The starting design was a 114-residue nanobody for which modelling found no reliable placement on its target, a DUF4468 domain-containing protein (the sequence shown may be one domain of it). All structures and binding outcomes here were computed, not measured.

Target: MKKLLLFLTLSTIFVNAQSFKLSPDGIINEKDTAKNYIVLDFADKSQAELFKATRMYLQKQFNSPDNVISIVDNDQIVVNAVAKYAVSNLDYTYQDIYTFKDGKIKYQPTIKYLQTNSNYSSSKLPYRGFDGIYNDNGQLNRENLKEPLEKYLNSKLTQIKTGIQKELTDNNF

Starting nanobody: DVQLQESGGGLVQAGGSLRLSCAASGSISRFLEMGWWRQAPGKEREFVARIINGRTIELADSVKGRFTISIDSAENTLALQMNRLKPEDTAVYYCFAADRKDYWGQGTQVTVSS

Numbering runs sequentially along each chain, without an antibody scheme. Each design made one substitution in the baseline, the best nanobody up to that point.

## Design 1: p.Ser29Asp

Set against the starting design, p.Ser29Asp in CDR1 had the advantage in predicted binding. The nanobody now took a defined position, with the Asp29 backbone hydrogen-bonded to target Arg142 and Asn144. Because these bonds used the backbone, the carboxylate's role was unclear, though a negative charge may suit the neighbourhood of Arg142. This became the baseline.

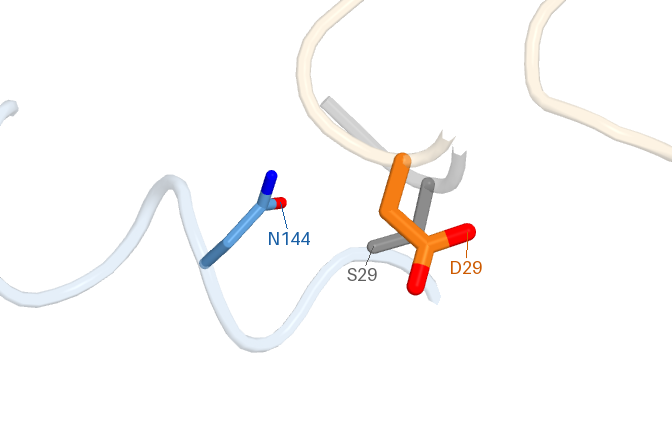
p.Ser29Asp beside target Asn144, with the old side chain gray, the new one orange and the target blue. These views use one predicted model apiece and draw its polar contacts as dashes; some don't hold up in repeat predictions, and the text doesn't count them.

## Design 2: p.Asn53Trp

With p.Asn53Trp in CDR2, affinity was expected to decrease. Asn53 had rested against target Leu125, Asp131 and Arg142, hydrogen-bonding to Arg142 and the Asp131 backbone. Tryptophan left no dependable pose, perhaps because its bulky ring could not reproduce the small amide's bonds.

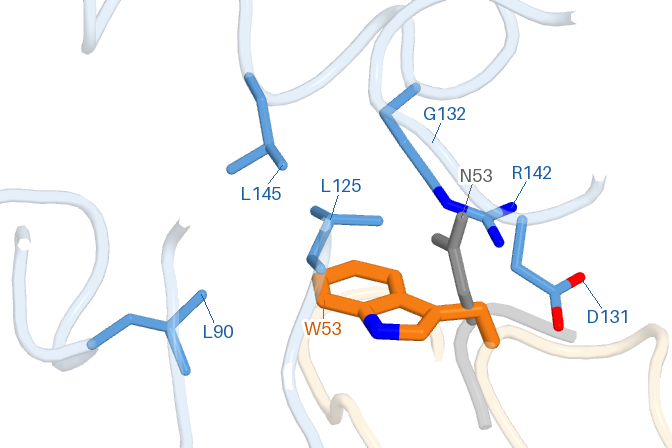
p.Asn53Trp among target Leu125, Asp131, Gly132 and Arg142.

## Design 3: p.Leu32Lys

The CDR1 substitution p.Leu32Lys left predicted affinity greatly diminished. Leu32 had nestled among target Leu90, Gln115, Thr116, Ser123 and Leu125, whereas the lysine design could not be placed reliably. Burying a charge between the target's leucines was probably costly.

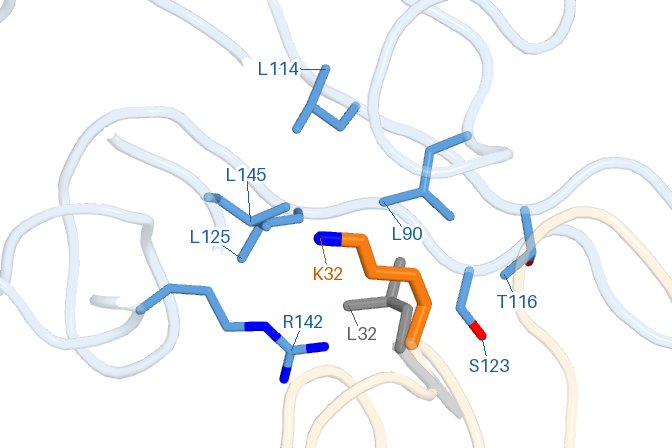
p.Leu32Lys, laid onto the baseline pose, near target Leu90, Thr116, Ser123 and Leu125.

## Design 4: p.Arg55Ser

For p.Arg55Ser in CDR2, modelled binding moved downward. Arg55 had lain along target Phe130, Asp131 and Asn141 and hydrogen-bonded to the Phe130 backbone. Serine still touched Phe130 and bonded to Asp131, but no longer reached Asn141, and binder Leu32, Asn53 and Thr56 lost some packing. The new bond apparently could not replace arginine's reach.

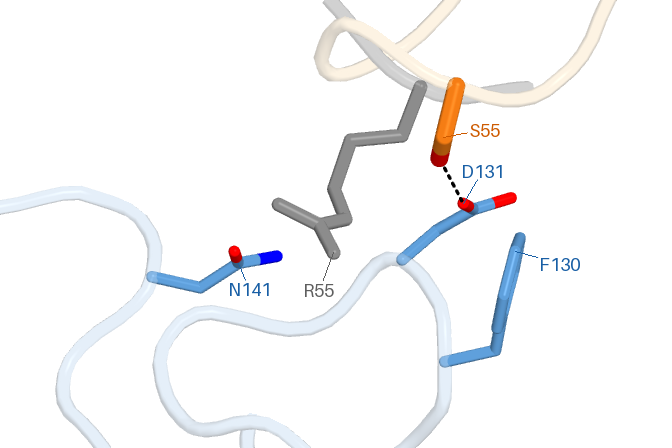
p.Arg55Ser with target Phe130, Asp131 and Asn141.

## Design 5: p.Asp99Ser

Between p.Asp99Ser in CDR3 and the baseline, predicted binding favored the baseline. Asp99 had pressed against and hydrogen-bonded to target Asn89, while the shorter serine only grazed Leu90 and Thr116. Binder Arg100 gained a backbone bond to Asn89, but Asp29 lost its bonds, suggesting that Asp99 helped seat more than its own loop.

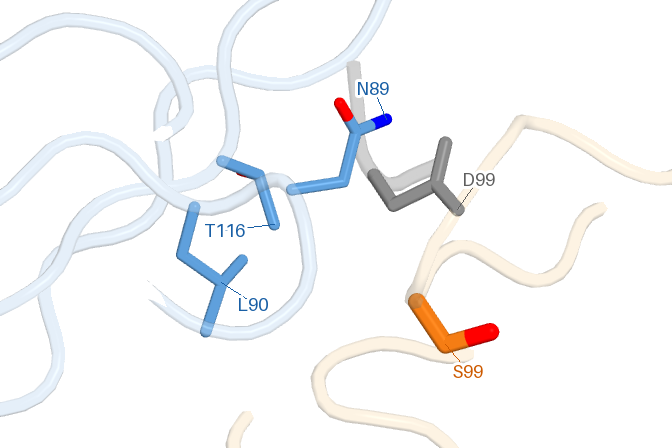
p.Asp99Ser with target Asn89, Leu90 and Thr116.

## Design 6: p.Gly54Pro

Given p.Gly54Pro in CDR2, affinity was predicted to fall sharply. Gly54 had made no consistent target contact, yet proline left the pose unresolved. Glycine permits backbone angles that proline forbids, so the loop may have needed it to position its neighbours, Asn53 and Arg55.

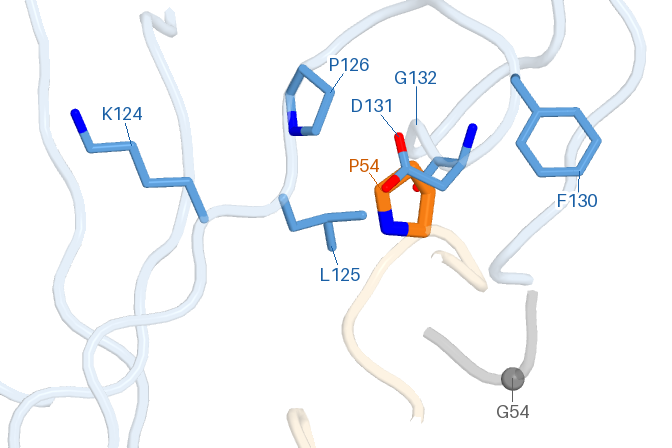
p.Gly54Pro, laid onto the baseline pose, near target Leu125, Pro126, Phe130 and Asp131.

## Design 7: p.Leu32Ala

After p.Leu32Ala, computed affinity stood below the baseline's. No reliable pose remained, although the penalty was smaller than with lysine. Alanine adds no charge but would underfill the space between target Leu90, Thr116 and Leu125, so the site seemed to need both nonpolar character and bulk.

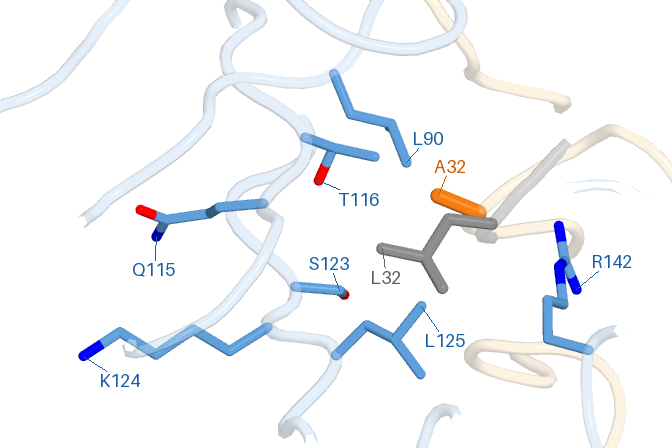
p.Leu32Ala, laid onto the baseline pose, near target Leu90, Thr116 and Leu125.

## Design 8: p.Lys101Tyr

With p.Lys101Tyr in CDR3, predicted binding went upward. Lysine and tyrosine alike only brushed target Ser118, while binder Leu32 lost its packing against Ser123 and Asn53 its packing against Asp131. The contacts did not explain the gain. Tyr101 joined Asp29 in the baseline.

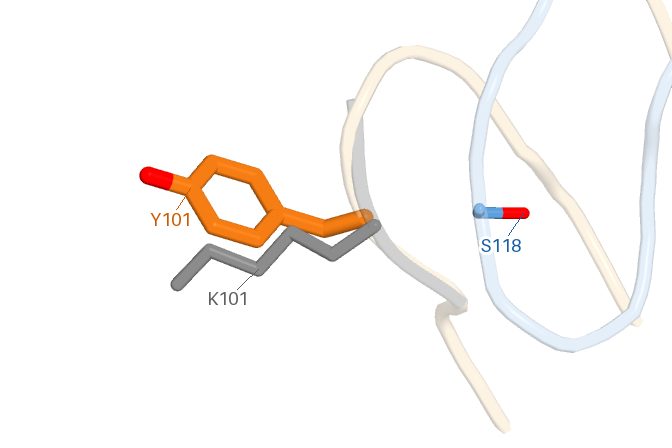
p.Lys101Tyr beside target Ser118.

## Design 9: p.Asp102Tyr

Against p.Asp102Tyr in CDR3, the baseline held a large advantage in modelled binding. Asp102 had hydrogen-bonded to target Ser118 and to the backbone of Asn119 and Tyr120, lying close against both. Tyrosine gave no settled pose. A compact carboxylate can gather backbone NH groups in a way an aromatic ring presumably could not.

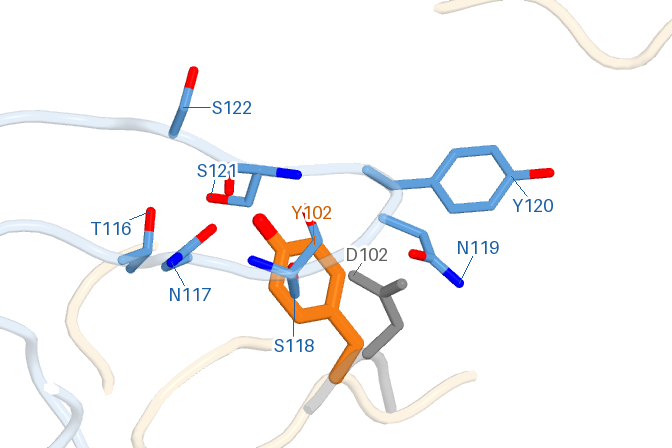
p.Asp102Tyr, laid onto the baseline pose, near target Ser118, Asn119 and Tyr120.

## Design 10: p.Arg55Gly

Under p.Arg55Gly, affinity was expected to drop. In this baseline, Arg55 had covered target Phe130, Asp131 and Asn141 and bonded to Asn141. Glycine kept no lasting contact. Binder Asn53 gained packing against Asp131 but lost Leu125 and its Gly132 bond, and Asp29 lost its Asn144 bond, so arginine probably steadied this whole region.

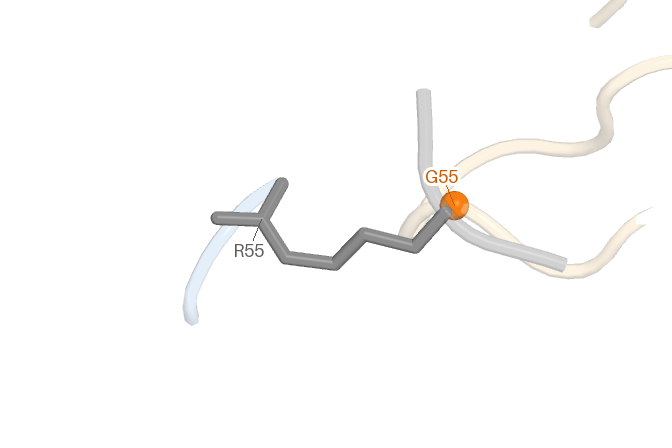
p.Arg55Gly, with the old binder laid onto the new pose and no target residue close enough to draw.

## Design 11: p.Asp102Ser

Predicted affinity was much reduced by p.Asp102Ser. The bonds to the target's Ser118–Tyr120 loop gave way to an uncertain placement. Since small, polar serine also fared badly, bulk alone could not explain the tyrosine result, and the carboxylate itself probably mattered.

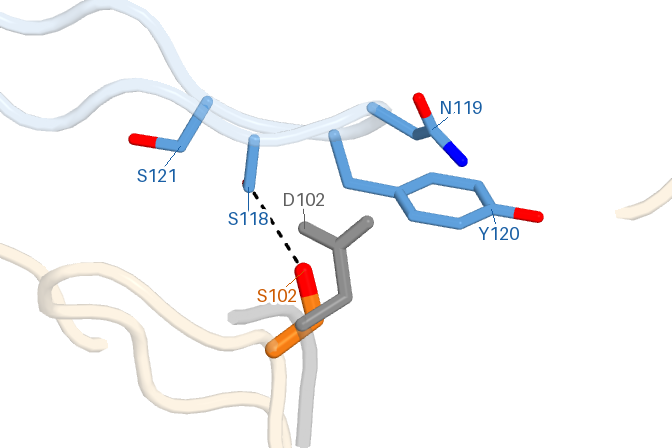
p.Asp102Ser with target Ser118, Asn119, Tyr120 and Ser121.

## Design 12: p.Asn53Gln

For p.Asn53Gln, the direction of computed binding was downward. Asn53 had bonded to target Arg142 and the backbone of Asp131 and Gly132. Glutamine instead bonded to the Lys124 backbone and leaned on Asp131, and the pose shifted. New contacts formed elsewhere, but binder Leu32 left Leu90 and Thr116, and Asp29 lost Asn144. Even one extra methylene seemed too much here.

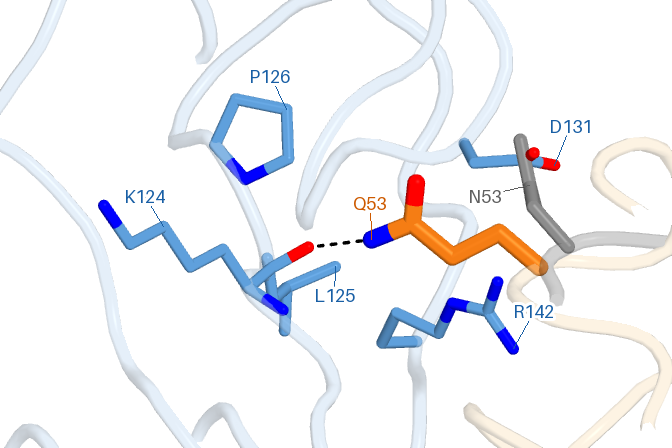
p.Asn53Gln, with the old binder laid onto the new pose, near target Lys124, Leu125, Asp131 and Arg142.

## Design 13: p.Ile52Pro

Comparing p.Ile52Pro in CDR2 with the baseline, predicted binding strongly favored the baseline. Ile52 had sat against target Ser123, which proline scarcely reached. Binder Asn53 traded its Asp131 and Gly132 backbone bonds for one to Lys124, and Asp29 lost Asn144. The resemblance to the glutamine design suggested that misplacing residue 53 was part of the cost.

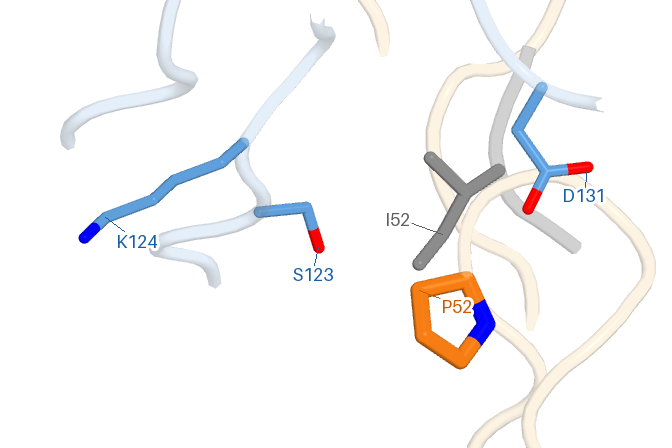
p.Ile52Pro with target Ser123, Lys124 and Asp131.

## Design 14: p.Glu33Leu

With p.Glu33Leu in CDR1, a steep decrease in affinity was predicted. Glu33 had hydrogen-bonded to target Ser121 and Ser123, and the leucine design found no convincing pose. Leucine offers hydroxyl groups no bonding partner, which probably made it unsuitable here despite its value one position earlier.

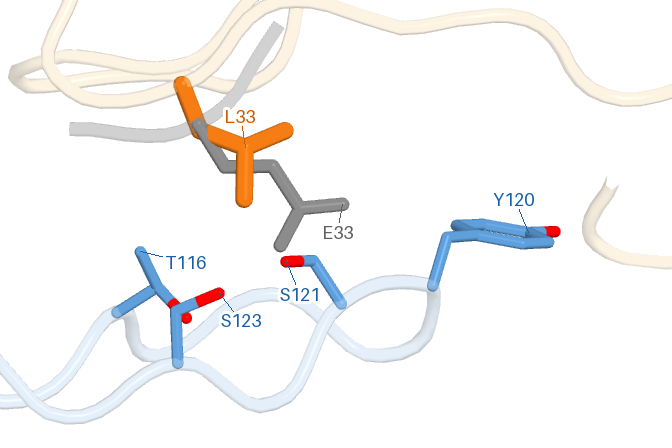
p.Glu33Leu with target Tyr120, Ser121 and Ser123.

## Design 15: p.Thr56Arg

The CDR2 substitution p.Thr56Arg improved modelled affinity over the baseline. Thr56 had both touched and hydrogen-bonded to target Asp131, and arginine kept the packing without the bond. Attraction to the acidic Asp131 may have helped, although no salt bridge was seen. Arg56 was carried forward.

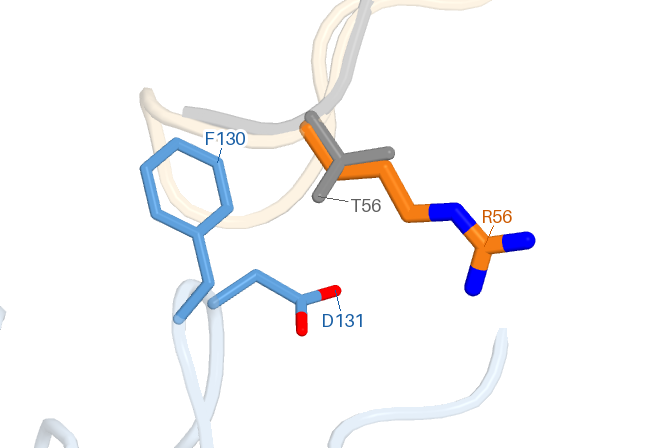
p.Thr56Arg with target Phe130 and Asp131.

## Design 16: p.Arg100Gln

For p.Arg100Gln in CDR3, predicted binding headed downward. Both residues lay against target Tyr85 and Asn89 and made a backbone-to-backbone bond with Asn89, so the contacts left the loss unexplained. Arginine's charge or broader surface beside the Tyr85 ring may have counted.

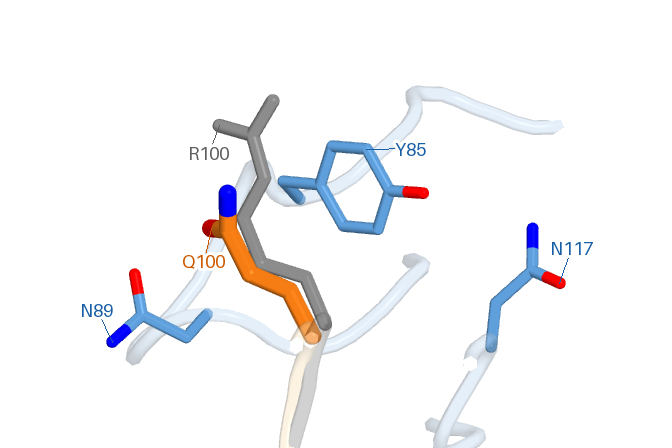
p.Arg100Gln with target Tyr85, Asn89 and Asn117.

## Design 17: p.Arg55Pro

Weighed against p.Arg55Pro, the baseline had the advantage in predicted binding. Proline preserved contact with target Phe130, Asp131 and Asn141 but lacked the hydrogen bond to Asn141. Together with serine and glycine, it suggested that this position benefited from a long, positively charged hydrogen-bond donor.

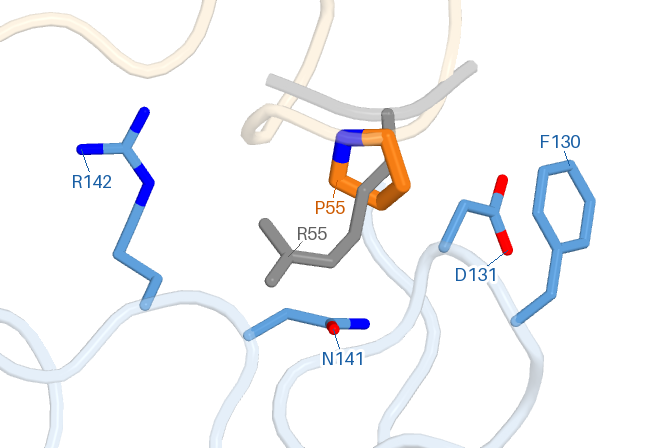
p.Arg55Pro with target Phe130, Asp131, Asn141 and Arg142.

## The resulting nanobody

The best design was design 15, carrying p.Ser29Asp, p.Lys101Tyr and p.Thr56Arg. Its predicted binding far exceeded the starting design's, and its interface, mostly on target loops, was modelled with confidence.

Final nanobody: DVQLQESGGGLVQAGGSLRLSCAASGSIDRFLEMGWWRQAPGKEREFVARIINGRRIELADSVKGRFTISIDSAENTLALQMNRLKPEDTAVYYCFAADRYDYWGQGTQVTVSS

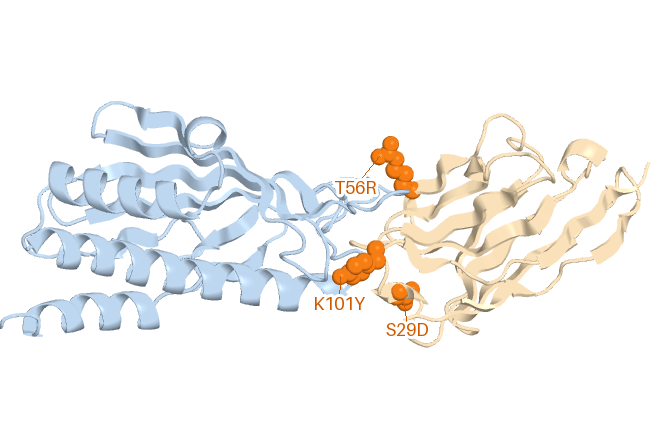
The final complex, with the target pale blue, the binder pale orange and the side chains that differ from the start as orange spheres.

## What this target wants

In CDR1, the predictions favored a bulky nonpolar Leu32 against target Leu90, Thr116 and Leu125, and a hydrogen-bond acceptor, Glu33, facing Ser121 and Ser123. They also favored Asp29, whose backbone met target Arg142 and Asn144.

In CDR2, they favored Ile52 against target Ser123, the short amide of Asn53 at the Asp131–Gly132 backbone, a flexible Gly54, and long basic side chains at 55 and 56 near Asp131.

In CDR3, they favored the carboxylates of Asp99 at target Asn89 and Asp102 at the Ser118–Tyr120 loop, with Arg100 beside Tyr85. Tyr101 was preferred to lysine for unclear reasons. The binder's aromatic Trp37, Phe96 and Trp104 lay against target Tyr120, though none was varied.

The predictions argued against proline at 52, 54 or 55, enlarging Asn53, shortening Arg55 or Arg100, and charging or shrinking Leu32. They likewise disfavored removing the carboxylates at 33, 99 and especially 102, where both replacements carried large predicted costs.